# Designing a minibinder for an octopus leucine-rich repeat protein

A tryptophan on a loop offers its broad indole ring as a resting place for helices. It belongs to our target, leucine-rich repeat-containing protein 4C isoform X1 from Octopus vulgaris, where it shares the site with other aromatic rings and several acidic side chains.

Target sequence: MFHHVVSYRRSLVLILCTILFLETQADSDICKICTCNSLTTNIDCVHRNLPSIPQPIPTNVEYLTLTWNSISTIKEGAFTGLSNLKELSLFKNKISTIKEGAFTGLSNLKELNLGRNNISTIKEGAFTGISNLNYLSLFENKFSTIKEGTFTGLSNLKYLYLGSNSIPTINEGAFTGLSNLKQL

Starting minibinder, 68 residues: PSPAARRIEELARRLQAAVEAGDASAETQRDFDEFDRLLEANARSLTREELSQYIRHAPIFKFFLASN

Backbone model:
């Protein structure tokens, strides 16, 4: 009964490696709620009735879809350390405010979809740290104005979608520094 | 592909053609309403690439219809 365990140092090493592997997988609890591929590079959280962004998020993630949930808040540090993330969708959630540093850590993010939320306020510095962003959708939100400097730092932005908001006029300087913009 | 996925693709093609032709008719509006409903209802059965394309285009179609 015990002699096989005591006799096999290789077996103990395999058991310990398995325990360490399982502990590593347990730190990725998002994959119990959402569908993840084997490398956790693609995380599909579509239609999961989520009230908040699941934590922790595996740092290997490249594509994260939180589309069709009830997320109302992006907590400080929600995306910290996700330097591999290329595409983030928060389409059709309940977000009302984008705070300073909301996307901190997303240094390689190319696409951000915030369409069909309740966003009326983008705080100064909200897009700090995502200067590689090419695509930003804010379609169908609750903006009544776009303040000068709102998109500061998005110098690589090619596509910015602001349609279906209640913006009667867009102030001079709202798009200052968007020298690569191809479509508005 | 499921019947819903085929219908979503057909509607997306019709909507794109309507945008290119400047056709903001009641028929185009009905096509959009069906596309939008089917997309939300069937999103979990679409590939990541399909879903990404459709959710990028849905607001563009809606903006076109609201603007014309």
């Amino acid at each position: 009964m015990f002699h096989h365990v005591v006799s096999y140092r290789r077996s103990l090493v395999l058991i310990l490696c398995t325990i360490l592997f399982l502990e590593t997988q347990a730190d990725s609890d998002i994959c119990k709620i959402c569908t993840c591929n084997s490398l956790t590079t693609n995380i599909d959280c579509v239609h999961r009735n989520l009230p908040s962004i699941p934590q922790p998020i595996p740092t290997n993630v490249e594509y994260l879809t939180l589309t069709w949930n009830s997320i109302s808040t992006i907590k400080e540090g929600a995306f910290t350390g996700l330097s591999n993330l290329k595409e983030l969708s928060l389409f059709k959630n309940k977000i009302s405010t984008i705070k300073e540093g909301a996307f901190t850590g997303l240094s390689n993010l190319k696409e951000l979809n915030l369409g069909r939320n309740n966003i009326s306020t983008i705080k100064e510095g909200a897009f700090t740290g995502i200067s590689n962003l090419n695509y930003l959708s804010l379609f169908e939100n609750k903006f009544s104005t776009i303040k000068e400097g709102t998109f500061t730092g998005l110098s690589n932005l090619k596509y910015l979608y602001l349609g279906s908001n209640s913006i009667p006029t867009i102030n001079e300087g709202a798009f200052t520094g968007l020298s690569n913009l191809k479509q508005l | 592909p499921s019947p819903a996925a085929r219908r979503i693709e057909e509607l997306a093609r019709r909507l794109q053609a309507a945008v290119e032709a400047g056709d903001a008719s009641a028929e185009t509006q009905r096509d959009f309403d069906e596309f939008d409903r089917l997309l939300e209802a069937n999103a979990r059965s679409l590939t990541r690439e399909e879903l990404s394309q459709y959710i990028r285009h849905a607001p563009i179609f809606k903006f076109f219809l609201a603007s014309n």

Helices 2 and 3 of the binder form the interface, and both touch target Trp68. All structures and changes in binding here are computational predictions, not measurements. Each mutant is built from, and compared with, the best design so far, called the template.

## 1. R13Q

Binder Arg13, in helix 1, has no lasting contact with the target. With glutamine there, the mutant ranks higher and becomes the template. Gln13 makes no steady contact either, so the interface does not explain the gain.

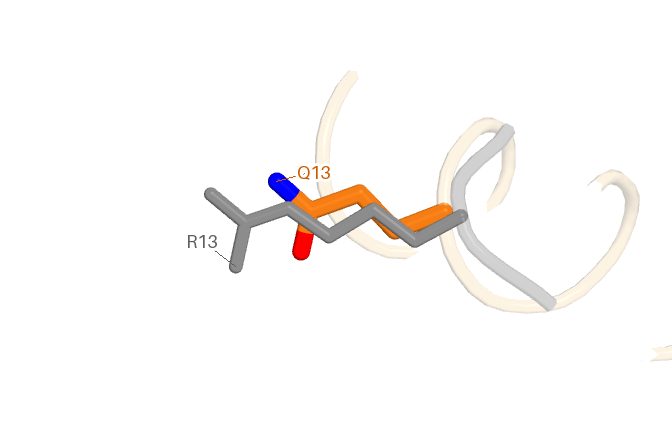
R13Q, with the old side chain gray and the new one orange; target residues, blue in other close-ups, are too distant to appear. Only one of the repeated predictions is pictured each time, with dashes for its possible hydrogen bonds; the description keeps to bonds found in a majority of the models.

## 2. L51R, S52R, R56H

In helix 3, Leu51 grazes target Val46 and Thr65, Ser52 grazes target Glu87 and Glu111, and Arg56 forms a salt bridge with target Glu111 while resting on Tyr135. Predicted affinity is essentially unchanged, and the template stays.

Arg51 pairs with target Asp44, Arg52 pairs with both glutamates, and His56 hydrogen-bonds to Glu111. Losing the Arg56 bridge and binder Ile60's contact with target Phe139 may offset the new pairs.

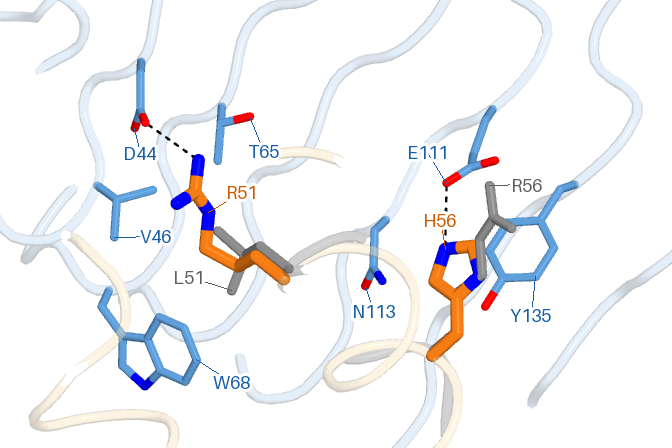
R56H and L51R near target Asp44, Val46, Glu111 and Tyr135.

## 3. S52R

Binder Ser52, at the edge of target Glu87 and Glu111, is now replaced alone. The mutant ranks far lower, with no reliable binding pose. Nearby opposite charges are evidently not enough; arginine here may depend on its binder neighbors.

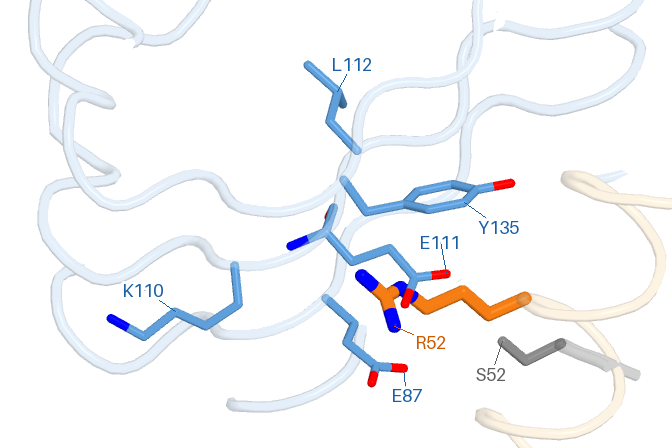
S52R overlaid on the template's pose, near target Glu87 and Glu111.

## 4. K62Q

Lys62, in helix 3, lies against target Glu140 and forms a salt bridge with it. Glutamine brings a large predicted loss, and the binder cannot be placed with confidence. A neutral amide cannot preserve the ion pair, which is the likely cause.

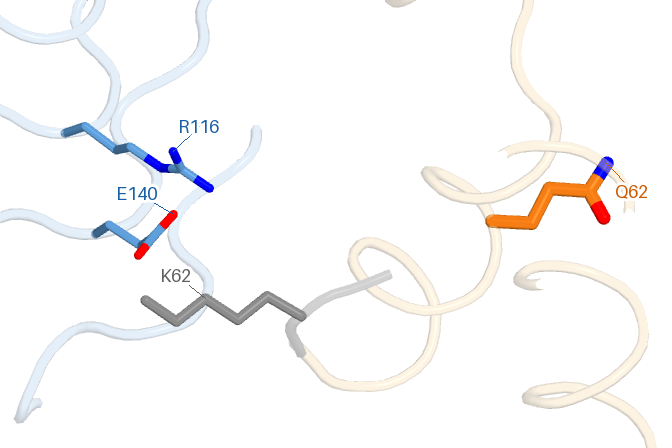
K62Q overlaid on the template's pose, near target Arg116 and Glu140.

## 5. A43G

Ala43, in helix 2, rests its methyl group on target Trp68. The glycine mutant underperforms badly in silico, leaving the pose uncertain. Glycine removes that methyl and tends to loosen helices, costs this template may be unable to absorb.

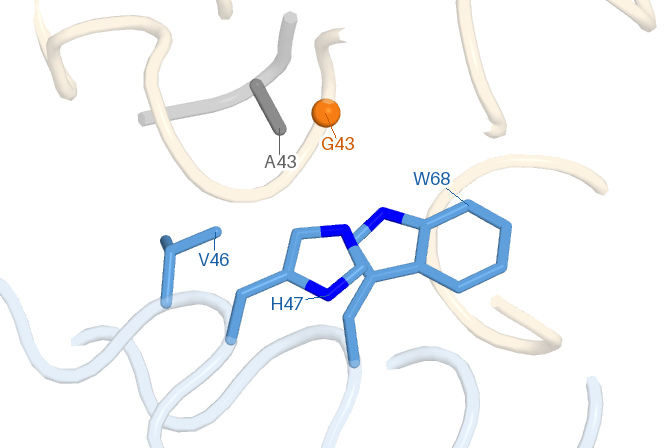
A43G overlaid on the template's pose, near target Val46, His47 and Trp68.

## 6. L51R

Binder Leu51 only brushes target Val46 and Thr65. With arginine alone, the mutant is predicted to bind more weakly. Arg51 pairs with target Asp44 and leans on Val46, but binder Ile60 leaves target Phe139, possibly an uncompensated cost here.

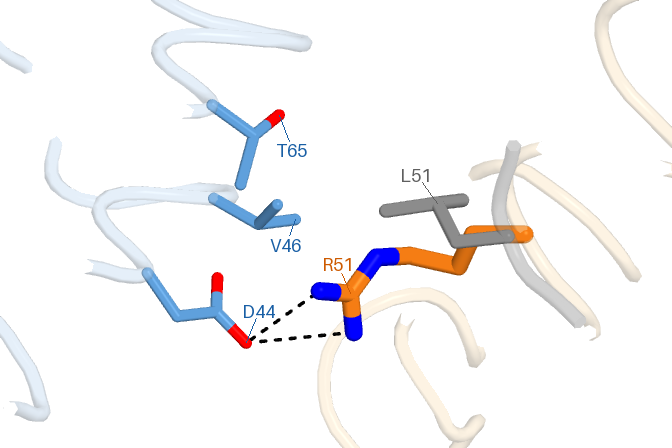
L51R beside target Asp44, Val46 and Thr65.

## 7. R56H, F63Y, A66R

Along helix 3, Arg56 engages target Glu111 and Tyr135, Phe63 skims target Ser164, and Ala66 has no regular partner. Predicted affinity falls sharply.

His56 trades the salt bridge for a hydrogen bond, Tyr63 finds no steady contact, and Arg66 hydrogen-bonds to Ser164. Target Phe139 meets binder Lys62 instead of Ile60. The lost bridge may contribute, but no replacement is isolated.

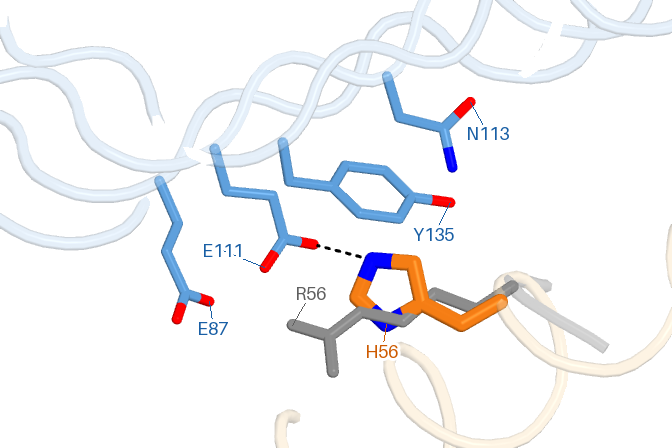
R56H among target Glu87, Glu111, Asn113 and Tyr135.

## 8. E9L, A58I, L65M

Binder Glu9 (helix 1) and Leu65 (helix 3) lack steady contacts, while Ala58 (helix 3) just reaches target Arg116. This mutant ranks far lower. No dependable pose emerges, so contacts cannot tell us which replacement is responsible.

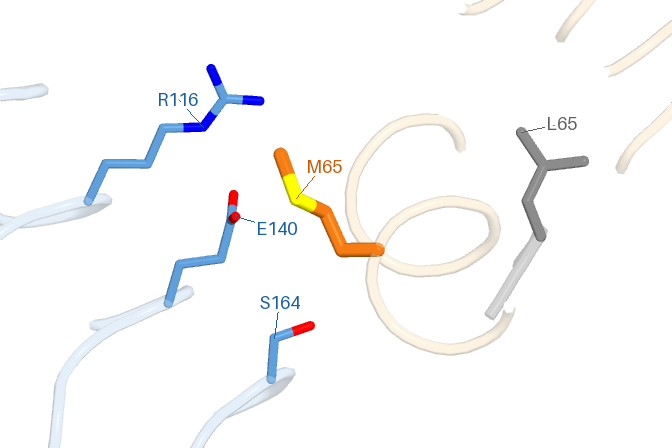
L65M overlaid on the template's pose, near target Arg116, Glu140 and Ser164.

## 9. F63R

Binder Phe63 makes only glancing contact with target Ser164. Arginine produces a large predicted loss. It hydrogen-bonds to the backbone of target Leu184, but binder Ile60 again leaves target Phe139. The new bond may be too little to repay the lost nonpolar packing.

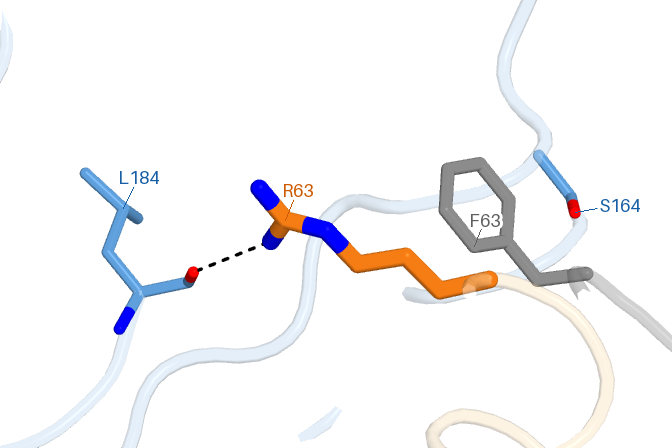
F63R with target Ser164 and Leu184.

## 10. P1M, L51V, F64N

Binder Pro1, in the terminal loop, and Phe64, in helix 3, have no stable target partners; Leu51 lightly touches target Val46 and Thr65. The mutant is predicted to bind far more weakly, and its placement is unresolved. Valine and asparagine are poor helix formers and might unsettle helix 3.

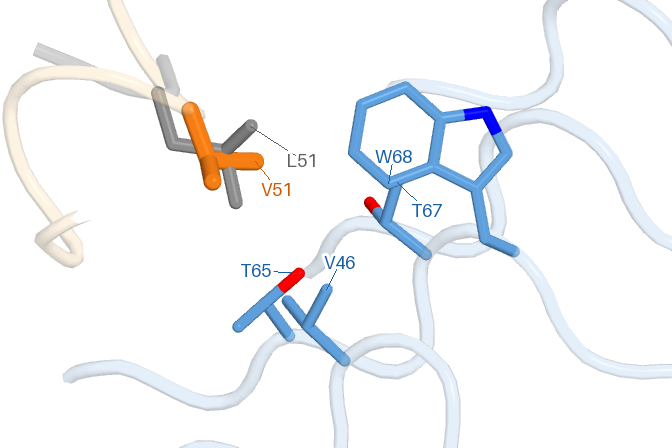
L51V near target Val46, Thr65, Thr67 and Trp68.

## 11. L51R, A58I, F63R

All three helix 3 residues make marginal contacts: Leu51 with target Val46 and Thr65, Ala58 with target Arg116, and Phe63 with target Ser164. The mutant outperforms the template in silico, and all three replacements carry forward.

Arg51 and Arg63 reach target Asp44 and Leu184 as before, while Ile58 settles against target Phe91 and Arg116. Binder Glu40 gains a salt bridge to target Lys92, and binder Lys62 shifts its packing from target Glu140 to Phe139, which Ile60 vacates.

Each arginine ranks lower alone, and Ile58 also appears in unsuccessful mutant 8. The benefit therefore seems to lie in the combination, perhaps with added nonpolar packing supporting the polar contacts.

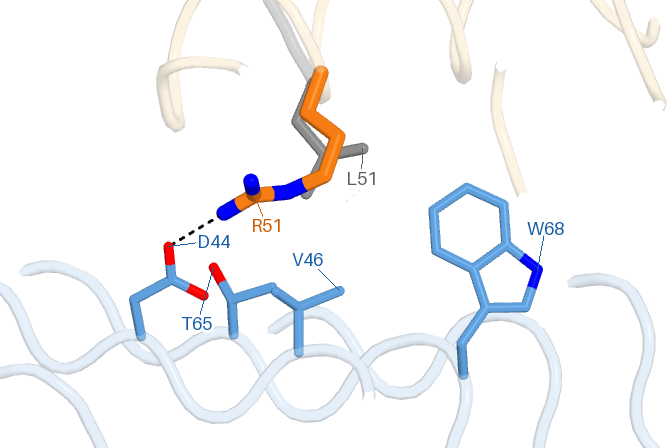
L51R with target Asp44, Val46, Thr65 and Trp68.

## 12. R51S, I55F, K62F

Binder Arg51 and Lys62 pair with target Asp44 and Glu140, and between them Ile55 sits against target Trp68 and Phe91. Predicted affinity falls steeply, with no trustworthy pose. Both ion pairs are removed, and phenylalanine may crowd the target's rings; any of these could matter.

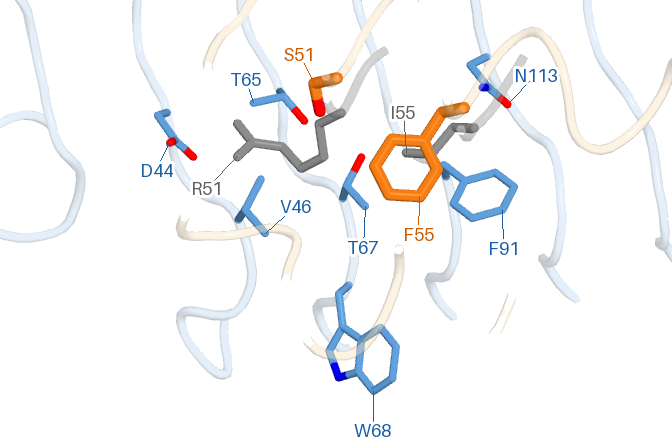
I55F and R51S near target Asp44, Val46, Trp68 and Phe91.

## 13. D36Y, E40D, K62E

In helix 2, Asp36 pairs with target Arg116, and Glu40 contacts target His47, Trp68 and Lys92. Binder Lys62 pairs with target Glu140. The mutant ranks far lower.

Tyr36 lies against target Trp68, Phe91 and Arg116, but offers Arg116 a hydrogen bond in place of the salt bridge. The shorter Asp40 loses Lys92, and Glu62 pairs with Arg116 while sitting near the like-charged Glu140. Extra packing apparently cannot make up for the disturbed charge pattern.

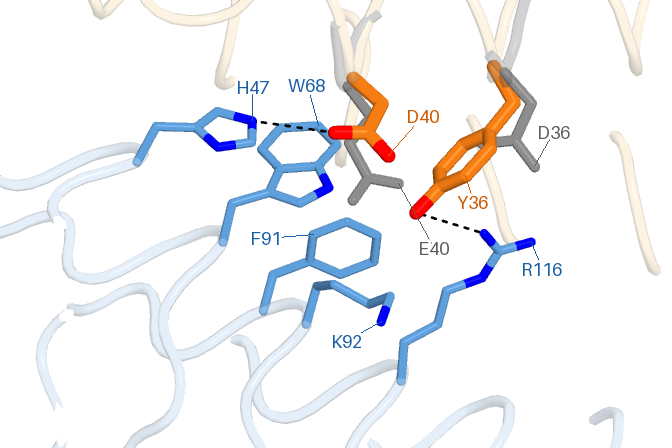
E40D and D36Y with target His47, Trp68, Phe91, Lys92 and Arg116.

## 14. E40K, I55E, P59V

Binder Glu40 pairs with target Lys92, Ile55 covers target Trp68 and Phe91, and Pro59, in helix 3, meets target Phe139 and Tyr161. A large predicted loss follows, without a settled pose. Charge repulsion at Lys92, a carboxylate against aromatic rings and an altered helix shape are all plausible causes.

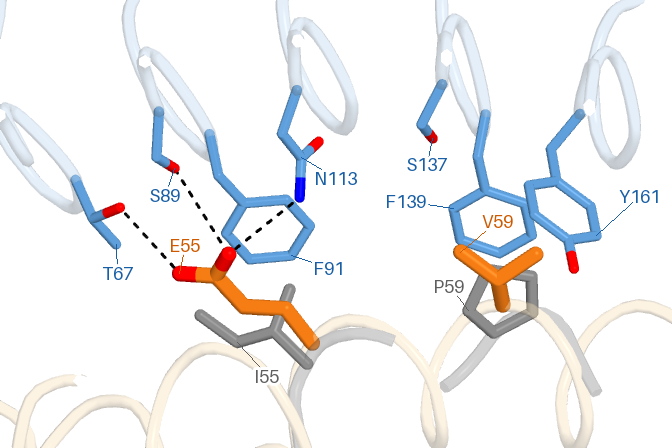
I55E and P59V near target Phe91, Phe139 and Tyr161.

## 15. L39M, E40I, R44W

In helix 2, Leu39 and Glu40 touch target Trp68, and Arg44 lies along target Val46 and His47. The mutant underperforms severely in silico and has no clear placement. Isoleucine cannot make glutamate's polar side-chain contacts, though the other replacements may share the blame.

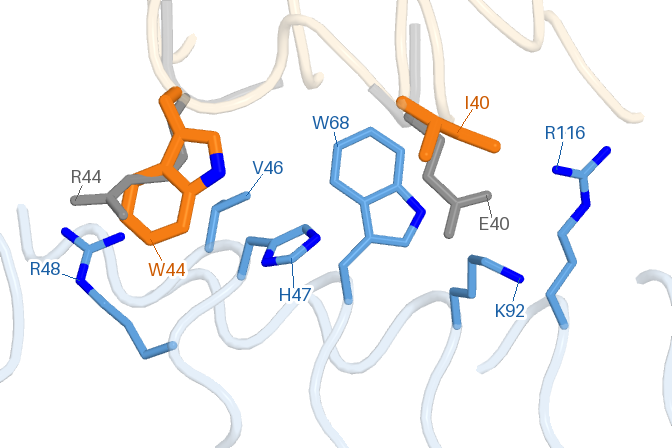
E40I and R44W near target Val46, His47, Trp68 and Lys92.

## 16. E40R

Binder Glu40 hydrogen-bonds to target Trp68, has a backbone hydrogen bond with His47, and pairs with Lys92. The arginine mutant is predicted to bind much more weakly, and no convincing pose appears. This single replacement suggests that a positive charge is unwelcome beside Lys92.

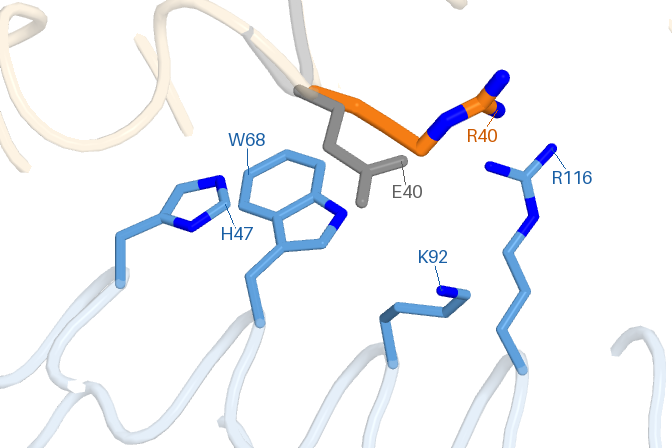
E40R overlaid on the template's pose, near target His47, Trp68, Lys92 and Arg116.

## 17. R48H

The binder's Arg48, in helix 3, rests on target Tyr63 and pairs with Glu87. Predicted affinity falls with histidine. His48 makes only a hydrogen bond to Glu87, suggesting that arginine's reach and charge both help.

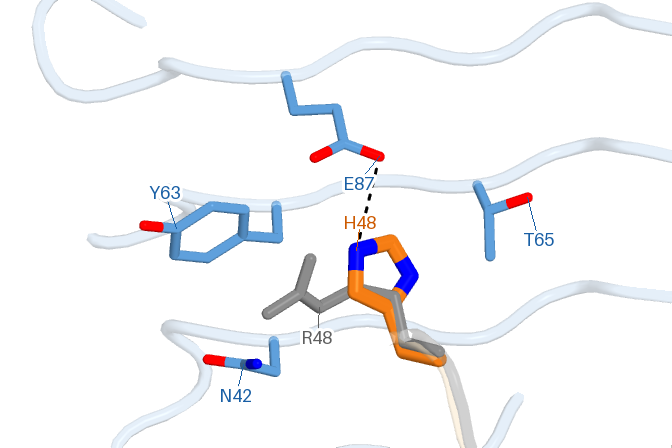
R48H with target Tyr63, Thr65 and Glu87.

## 18. A43G, S52R, R56H

Binder Ala43 touches target Trp68, Ser52 skims target Glu87 and Glu111, and Arg56 engages target Glu111 and Tyr135. The mutant ranks higher, and all three replacements are kept.

Arg52 bridges both glutamates, while His56 hydrogen-bonds to Glu111 and stays on Tyr135. Binder Ile58 now reaches target Phe139. Helix 2 gives up some contact: Gly43 only grazes Trp68, Glu40 loses its hydrogen bond to that ring, and Arg44 moves from target Val46 and His47 to target Arg48.

Histidine may spare Arg52 from competing with a second arginine for Glu111. Yet the same pair brings no gain in mutant 2, and A43G alone is costly in mutant 5, so the surrounding sequence probably matters.

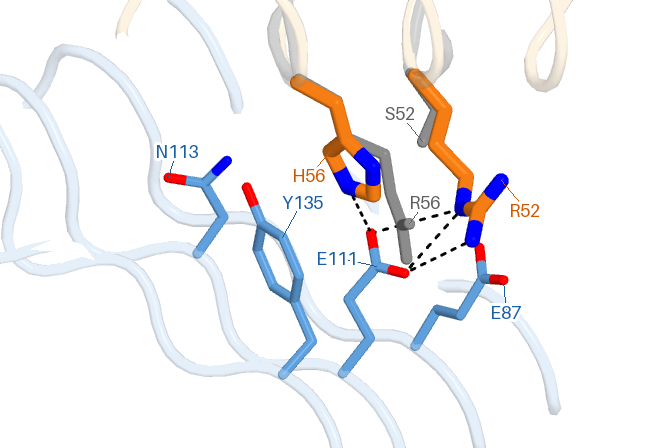
R56H and S52R with target Glu87, Glu111, Asn113 and Tyr135.

## What this target wants

Mutant 18 is the best design overall and ranks far higher than the start. It carries R13Q, A43G, L51R, S52R, R56H, A58I and F63R.

Final sequence: PSPAARRIEELAQRLQAAVEAGDASAETQRDFDEFDRLLEANGRSLTREERRQYIHHIPIFKRFLASN

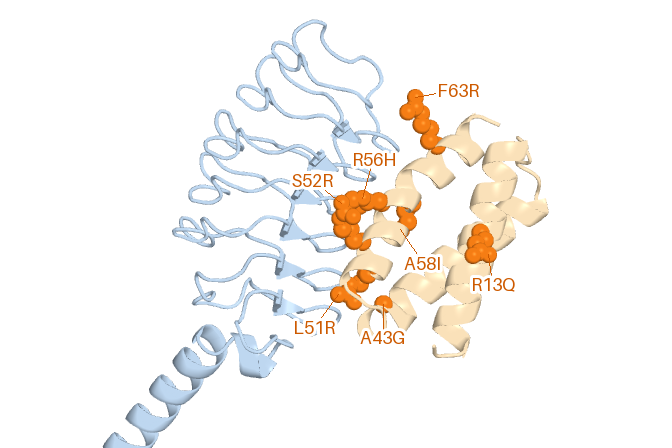
The final complex, with the target pale blue, the binder pale orange and side chains that differ from the start as orange spheres.

The predictions favor nonpolar side chains over the target's aromatic rings: binder Leu39 and Ile55 on Trp68, Ile55 and Ile58 on Phe91, and Pro59 on Phe139 and Tyr161.

Around this core they favor complementary charges. Helix 2 presents the acids Asp36 and Glu40 to target Arg116 and Lys92. Helix 3 presents Arg48, Arg51 and Arg52 to the target's acidic strand residues Asp44, Glu87 and Glu111, and Lys62 to target Glu140. Binder His56 and Arg63 add hydrogen bonds.

They disfavor reversing the charge at binder position 40, neutralizing position 62, or shortening position 48 to histidine. Arginine at 51, 52 or 63 and glycine at 43 each bring a predicted loss when tried alone, yet all appear in the best design, so judge such replacements together with their neighbors.